# Substitutions in a nanobody against a PCP reductase family protein

The target is a PCP reductase family protein from an Omnitrophica bacterium.

Target sequence, possibly one domain of the protein: MTDSPKVNADFPWDSDAAAKFQEMLRRMPVFARPMAERPVARKAEQLAVAGGQSAVSVRYLIDAFFEVTPFGFHGPMMTDMEAVGLDYRSFGHPRDYTRG

Starting nanobody, numbered sequentially along the chain: QVQLVESGGGLVQAGGSLRLSCAVSGRTSSTFLVGWFRQAPGKEREFVATILWSAGFTLYADSVKGRFTISRDTAKNMVFLQMNSLKIEDTALYYCAVLRRPRTGSVTDPSTYDYWGQGTQVTVSS

The two are predicted to dock like this:
């Protein structure tokens, strides 16, 4: 069992969301992982609670990545999401939007 | 066992403010969520606000957003509800509730929570 990537030790993640988060982190350069792991996890947990949920599902992980990731990295981020099976389009994040 | 004691209720004029407190005692080392619910006469218990004990993340009912603030003091095992811009429709018996461990379900559903206080009355007059 892969450990959940939690900022809060008590806050659960769906197993699929946790696994896909680890896959996303592994596709990042090693030096960049610490700069993304905690902020994305914290945001995902915050969004889950704000959505009335007691666990992080894939939708909150995706939303957290889009909120935390600087705009200039959204292209590579979305390519990685496609590679790991995070269907961001189904959650309202179009790829072919106007820059900026 | 978890024991919850609410305080701070009372009579207040519309537009006024009130601060509710919830003292959480007993086995509080595994507390997941602490929330506030309210019940007006003849109505079902409704969600007001909840806070994640460990991180302080919050959720509010739409009817209280911008007016109420939930907070907690983990050192004192207390949760607070600051109620500003009070309206007559805020009149209710206010309950503190605790969920000790995560479970499937909505955090806004009273049935999700394990332990309940006896409530403190808030009455808003014109």
């Amino acid at each position: 069992m892969t450990d959940s990537p939690k900022v809060n030790a008590d806050f659960p993640w769906d197993s699929d969301a946790a696994a896909k988060f680890q896959e996303m982190l592994r596709r990042m350069p090693v030096f960049a992982r610490p700069m993304a792991e905690r902020p994305v996890a914290r945001k995902a947990e915050q969004l889950a609670v704000a959505g009335g949920q007691s666990a992080v599902s894939v939708r909150y992980l995706i939303d957290a990545f889009f909120e935390v990731t600087p705009f200039g990295f959204h292209g590579p981020m979305m390519t990685d999401m496609e590679a790991v099976g995070l269907d961001y389009r189904s959650f309202g994040h179009p790829r072919d939007y106007t820059r900026g | 066992q978890v024991q919850l004691v609410e305080s701070g209720g009372g009579l207040v004029q519309a537009g006024g403010s009130l601060r509710l407190s919830c003292a959480v005692s007993g086995r509080t080392s595994s507390t997941f969520l602490v929330g506030w619910f309210r019940q007006a006469p003849g109505k079902e218990r409704e969600f007001v606000a909840t806070i994640l004990w460990s991180a302080g993340f919050t959720l509010y009912a739409d009817s209280v957003k911008g007016r109420f603030t939930i907070s907690r003091d983990t050192a004192k095992n207390m949760v607070f509800l600051q109620m500003n811009s009070l309206k007559i429709e805020d009149t209710a018996l206010y309950y503190c509730a605790v969920l000790r461990r995560p479970r499937t379900g909505s955090v806004t559903d009273p049935s999700t929570y394990d332990y309940w206080g006896q409530g403190t009355q808030v009455t808003v007059s014109s």

All structures and binding effects described here are computed predictions, not measurements.

## The CDR2 and CDR3 loops

Step 1. Does S54->K, in the binder's CDR2, favour or disfavour binding?

Prediction: It disfavours binding. A small polar side chain becomes long and positive, but neither version has a reliable pose, so contacts cannot explain the drop. The starting design remains the running best.

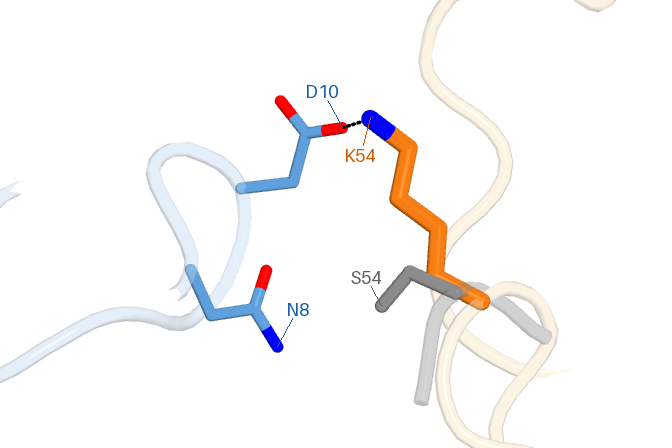
Binder S54->K with target N8 and D10, showing the old side chain in gray, the new one in orange and target residues in blue. These views use one predicted model apiece and draw its polar contacts as dashes; the text follows the consensus of the predictions, so the two can differ.

Step 2. Is L59->P, also in CDR2, something I'd regret ordering?

Prediction: Probably; modelled binding gets worse. Proline restricts the backbone and removes its amide hydrogen, which could disturb the strand, though neither version docks convincingly enough to tell. L59 stays.

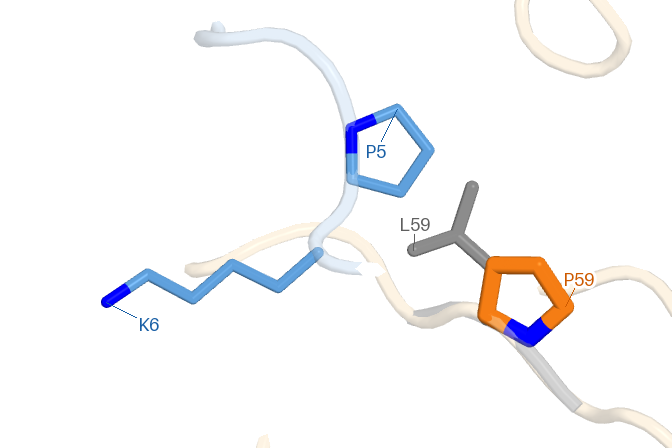
Binder L59->P with target P5 and K6, the old binder laid onto the new pose.

Step 3. In which direction does V107->Y, in CDR3, shift affinity?

Prediction: Downward; affinity likely drops. A compact branched side chain becomes a large aromatic one. The placement is uncertain before and after, leaving the cause unknown. V107 is kept.

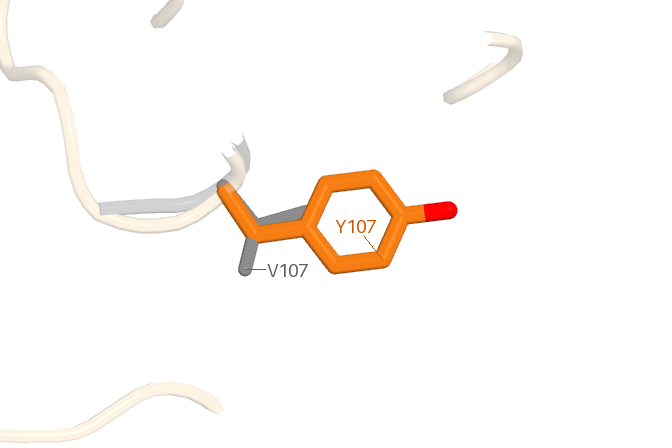
Binder V107->Y, the old binder laid onto the new pose, with no target residue close enough to draw.

## The middle of CDR3

Step 4. Plainly, does R103->S help or harm binding?

Prediction: It helps. The nanobody now settles into a credible pose, with the backbone of its S103 hydrogen-bonding to target S54. Since that bond uses the main chain, the benefit may come from shedding arginine's bulk or charge. This variant becomes the running best.

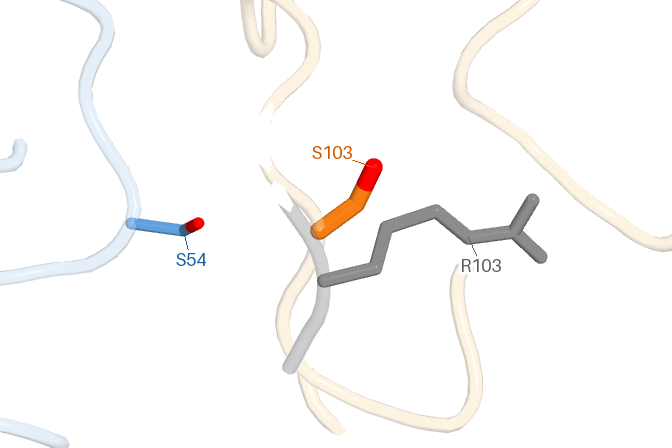
Binder R103->S with target S54.

Step 5. Is G105->D harmful or helpful to the complex?

Prediction: Harmful. Binder G105 has no persistent target contact, yet aspartate here leaves the pose uncertain. The loop may need glycine's flexibility or small size. G105 stays.

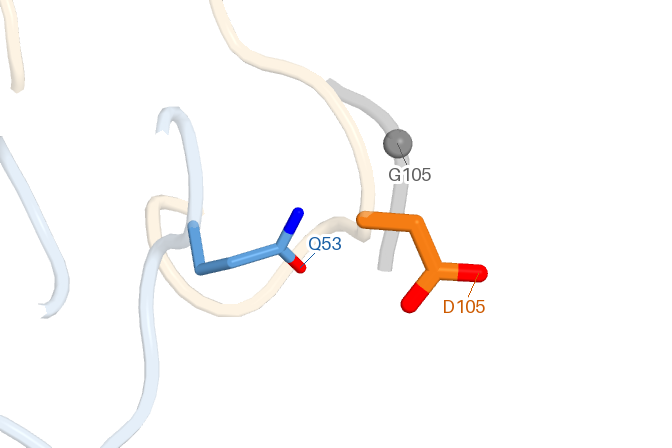
Binder G105->D with target Q53, the variant laid onto the earlier pose.

Step 6. Where does the S106->I variant land relative to the running best?

Prediction: Below it. Binder S106 only grazes target G52, and the isoleucine variant has no dependable placement. A branched hydrophobic group may suit this exposed stretch of target backbone less than a small hydroxyl does. Serine is retained.

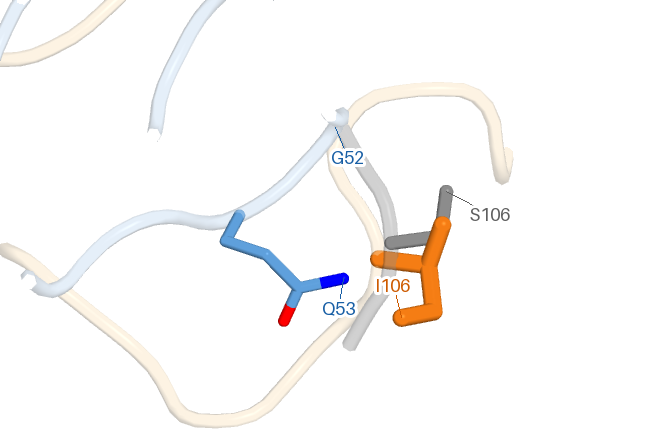
Binder S106->I with target G52 and Q53.

Step 7. Does S103->K favour or disfavour binding?

Prediction: It disfavours binding. The pose in which binder S103 bonds to target S54 is no longer well supported. Lysine and arginine both trail serine, suggesting that long, positive side chains fit poorly here, though size and charge cannot be separated. S103 stays.

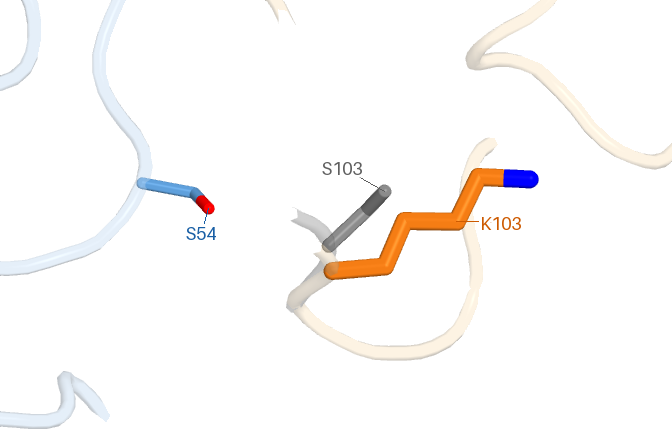
Binder S103->K with target S54, the variant laid onto the earlier pose.

## The target helix and neighbouring loops

Step 8. Would I regret ordering L59->Y in CDR2?

Prediction: Probably; modelled binding gets much worse. Binder L59 rests against A50 in the target helix, whereas tyrosine yields no reliable pose. With proline also losing earlier, the position seems to prefer a flexible aliphatic side chain to a ring. Leucine remains.

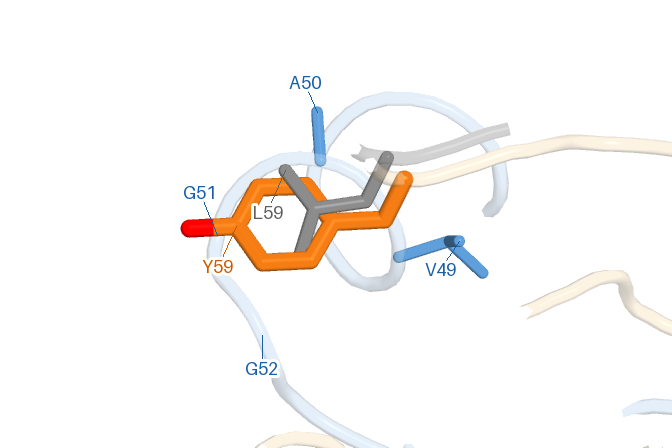
Binder L59->Y with target V49, A50, G51 and G52.

Step 9. Which way does F57->L, in CDR2, move affinity?

Prediction: Downward; affinity likely drops sharply. Binder F57 lies across target R42, E45, Q46 and V49, and with leucine the docking becomes uncertain. Leucine is hydrophobic too, but probably cannot cover the helix as the flat ring does. F57 is kept.

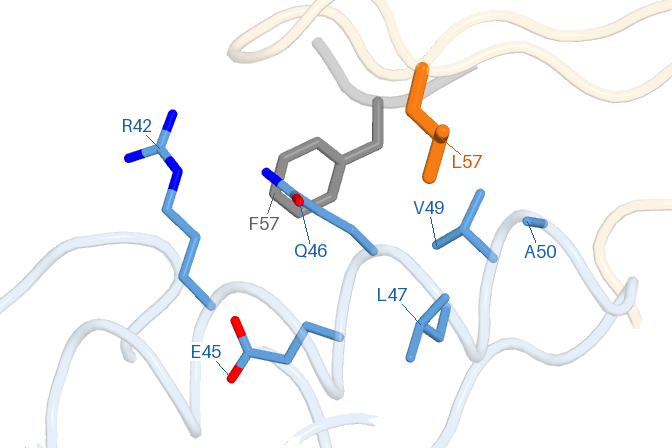
Binder F57->L with target R42, E45, Q46, L47, V49 and A50.

Step 10. Does G105->L, in CDR3, help or harm binding?

Prediction: It harms it greatly. Again the binder's glycine has no steady contact to lose, yet its replacement has no convincing pose. Charged and hydrophobic substitutions both lose, which points to loop shape or limited space. Glycine stays.

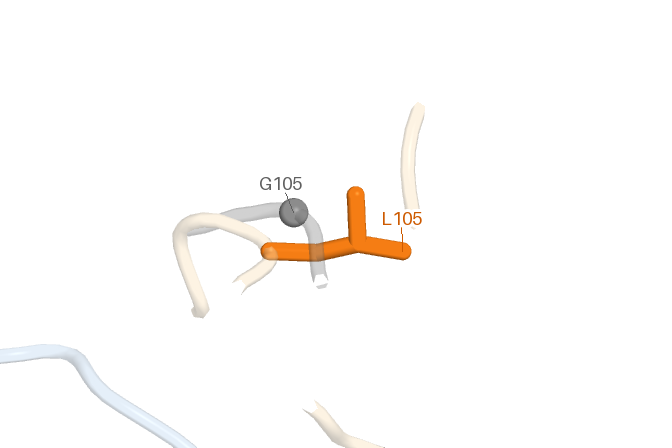
Binder G105->L, the variant laid onto the earlier pose, with no target residue close enough to draw.

Step 11. Is F57->Y harmful or helpful to the complex?

Prediction: Harmful, though less so than leucine. The packing of binder F57 against target R42, E45, Q46 and V49 gives way to an uncertain pose. Keeping the ring may limit the damage, while the added hydroxyl may be crowded or lack a partner. Phenylalanine remains.

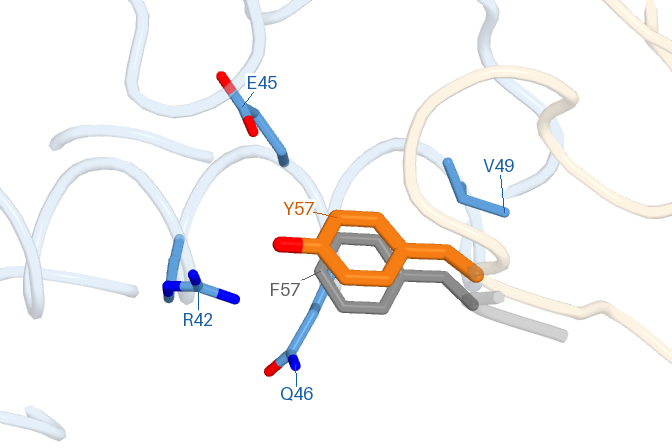
Binder F57->Y with target R42, E45, Q46 and V49.

Step 12. Where does P102->N, in CDR3, land relative to the running best?

Prediction: Far below it. Binder P102 sits against target P12, and the asparagine variant cannot be placed with confidence. Proline plausibly supplies both a nonpolar surface and a stiff loop, neither of which asparagine offers. P102 stays.

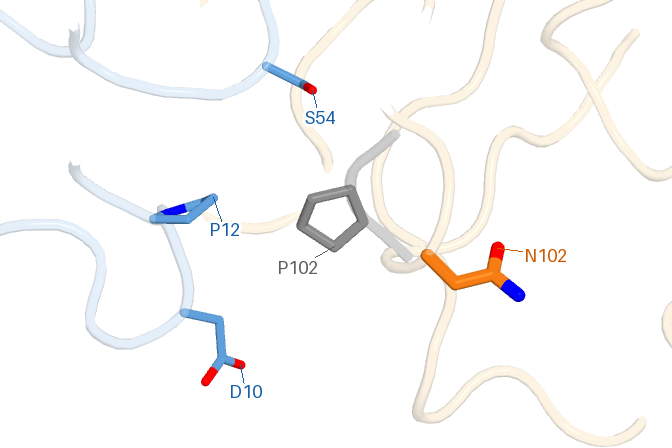
Binder P102->N with target D10, P12 and S54, the variant laid onto the earlier pose.

Step 13. Does V107->Q favour or disfavour binding?

Prediction: It strongly disfavours binding. Binder V107 packs against target G52 and shares a main-chain hydrogen bond with it; glutamine gives no settled pose. Glutamine could in principle make that bond too, so valine's shape probably matters. Tyrosine's earlier loss also fits a preference for something compact and nonpolar. V107 is retained.

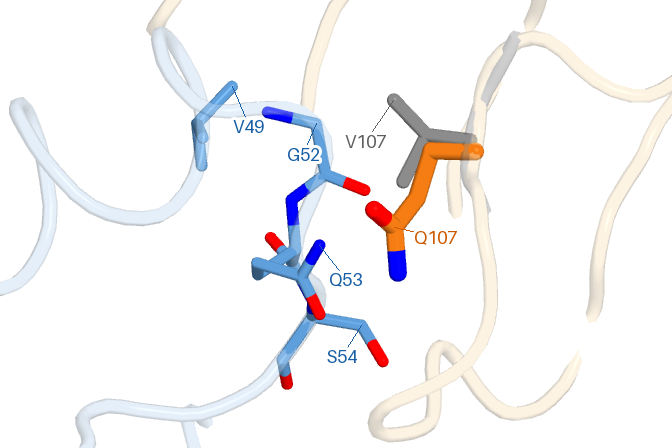
Binder V107->Q with target V49, G52, Q53 and S54, the variant laid onto the earlier pose.

## The CDR2 face

Step 14. Is A55->D something I'd regret ordering?

Prediction: No, modelled binding improves greatly. Binder A55 has no lasting contact, whereas D55 packs against target R42 and hydrogen-bonds to Q46. A carboxylate is a good hydrogen-bond acceptor, and the nearby arginine may favour its negative charge.

The pose also shifts. Binder F32, in CDR1, leaves target S54 and gains D10, while binder L33 gains target F11 and binder L52 gains target V49. Binder F57 loses target E45, and binder L59 loses target A50. The gain may therefore reflect the whole reseating as well as the new bond. This variant is now the running best.

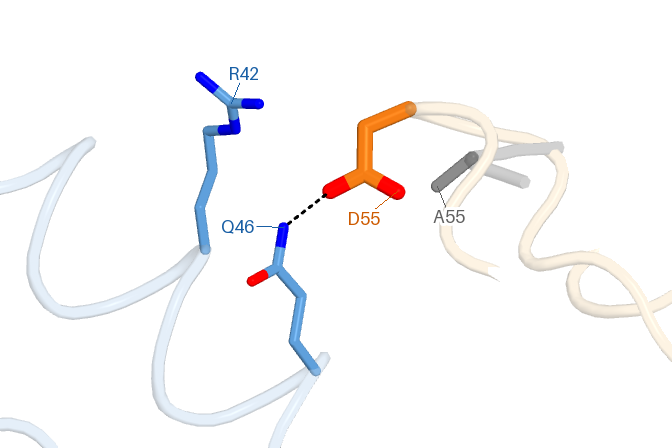
Binder A55->D with target R42 and Q46.

Step 15. In which direction does F57->S shift affinity?

Prediction: Downward; affinity likely falls steeply. In the shifted pose, binder F57 covers target Q46, V49 and A50. Serine offers little packing surface and produces no reliable pose. Taken with leucine and tyrosine, this suggests the site prefers a broad, wholly nonpolar ring. F57 stays.

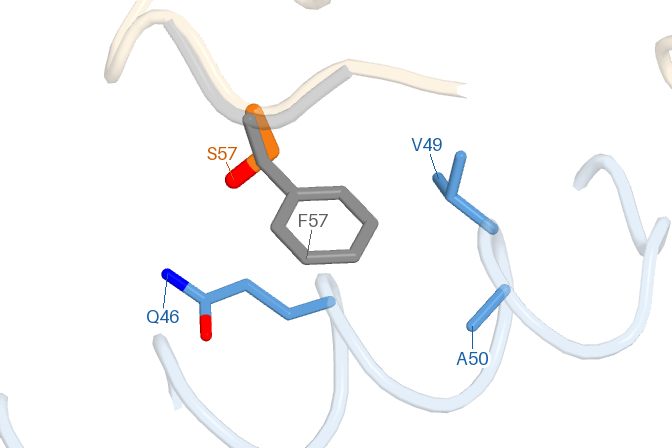
Binder F57->S with target Q46, V49 and A50, the variant laid onto the earlier pose.

Step 16. Plainly, does L52->N help or harm binding?

Prediction: It harms it greatly. Binder L52 nestles against target F11, E45 and V49, and asparagine leaves the docking in doubt. The two side chains are similar in size, so the likely cost is putting a polar amide on a largely hydrophobic patch. L52 is kept.

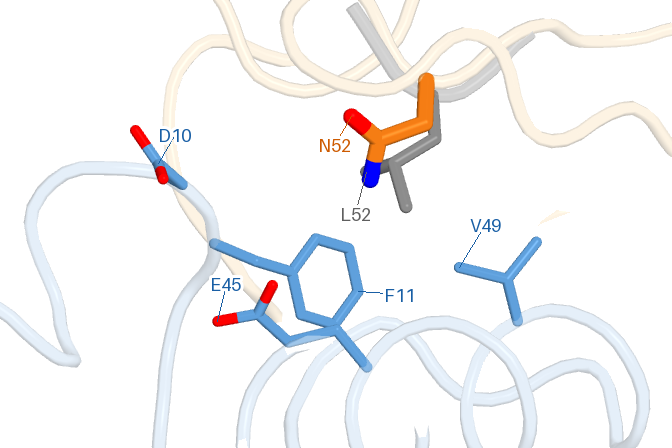
Binder L52->N with target D10, F11, E45 and V49, the variant laid onto the earlier pose.

## The base of CDR3

Step 17. Is L99->F harmful or helpful to the complex?

Prediction: Helpful. Binder L99 only brushes target S54, while F99 packs against both P12 and S54. Aromatic rings pair well with proline, and the added reach apparently outweighs the loss of binder L52's contact with target V49. This variant becomes the running best.

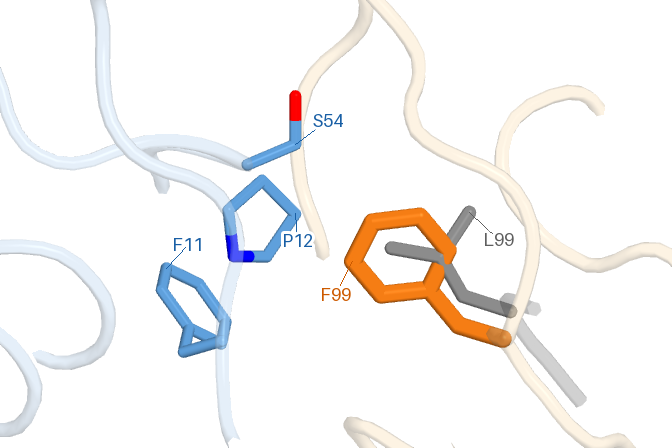
Binder L99->F with target F11, P12 and S54.

Step 18. Where does the F99->A variant land relative to the running best?

Prediction: Far below it. Alanine removes the ring that meets target P12 and S54, and no trustworthy pose remains. Phenylalanine outperforms both leucine and alanine, suggesting a space that needs filling. F99 stays.

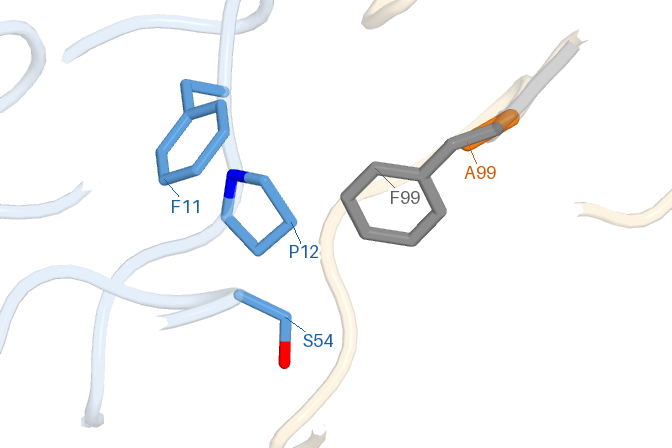
Binder F99->A with target F11, P12 and S54, the variant laid onto the earlier pose.

## The whole interface

The best design overall carries R103->S, A55->D and L99->F. It is predicted to bind far better than the starting nanobody, with moderate confidence in the modelled interface.

Final sequence: QVQLVESGGGLVQAGGSLRLSCAVSGRTSSTFLVGWFRQAPGKEREFVATILWSDGFTLYADSVKGRFTISRDTAKNMVFLQMNSLKIEDTALYYCAVFRRPSTGSVTDPSTYDYWGQGTQVTVSS

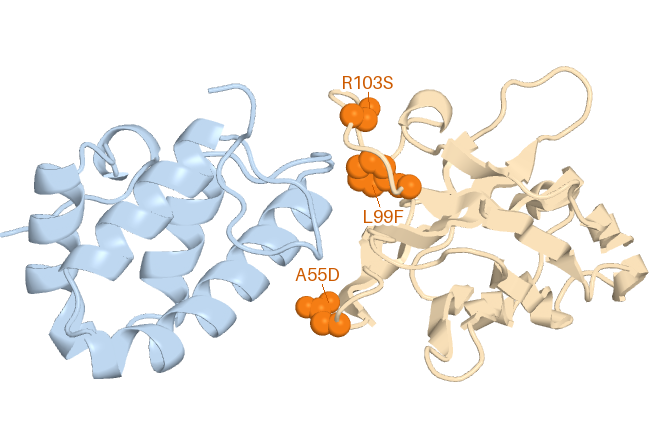
The final complex, with the target in pale blue, the binder in pale orange and side chains that differ from the start as orange spheres.

Along the target helix, the predictions favour nonpolar packing with a polar anchor beside it. Binder F57 covers target Q46, V49 and A50, binder L52 meets target E45 and the nearby F11, and binder L59 touches target V49. The acidic binder D55 hydrogen-bonds to target Q46.

Around target D10, F11 and P12, they favour rings and other hydrophobic side chains. Binder F99 and P102 both meet target P12. Binder F32 spans all three residues and L33 contacts target F11 and V49, although neither CDR1 position is varied here. The binder's small S54 rests against target D10.

At the target's G52 to S54 loop, they favour compact CDR3 residues and hydrogen bonds involving the backbone. The main chains of binder S103 and G105 bond to target S54. Binder S106 and V107 bond to the backbone of target G52, and V107 also packs along this loop.

In the binder, the predictions argue against long, positive side chains at 54 or 103, replacing G105, enlarging S106 or V107, polar residues at 52 or 102, proline or tyrosine at 59, and shrinking F99 or F57. Even adding a hydroxyl to F57 is disfavoured.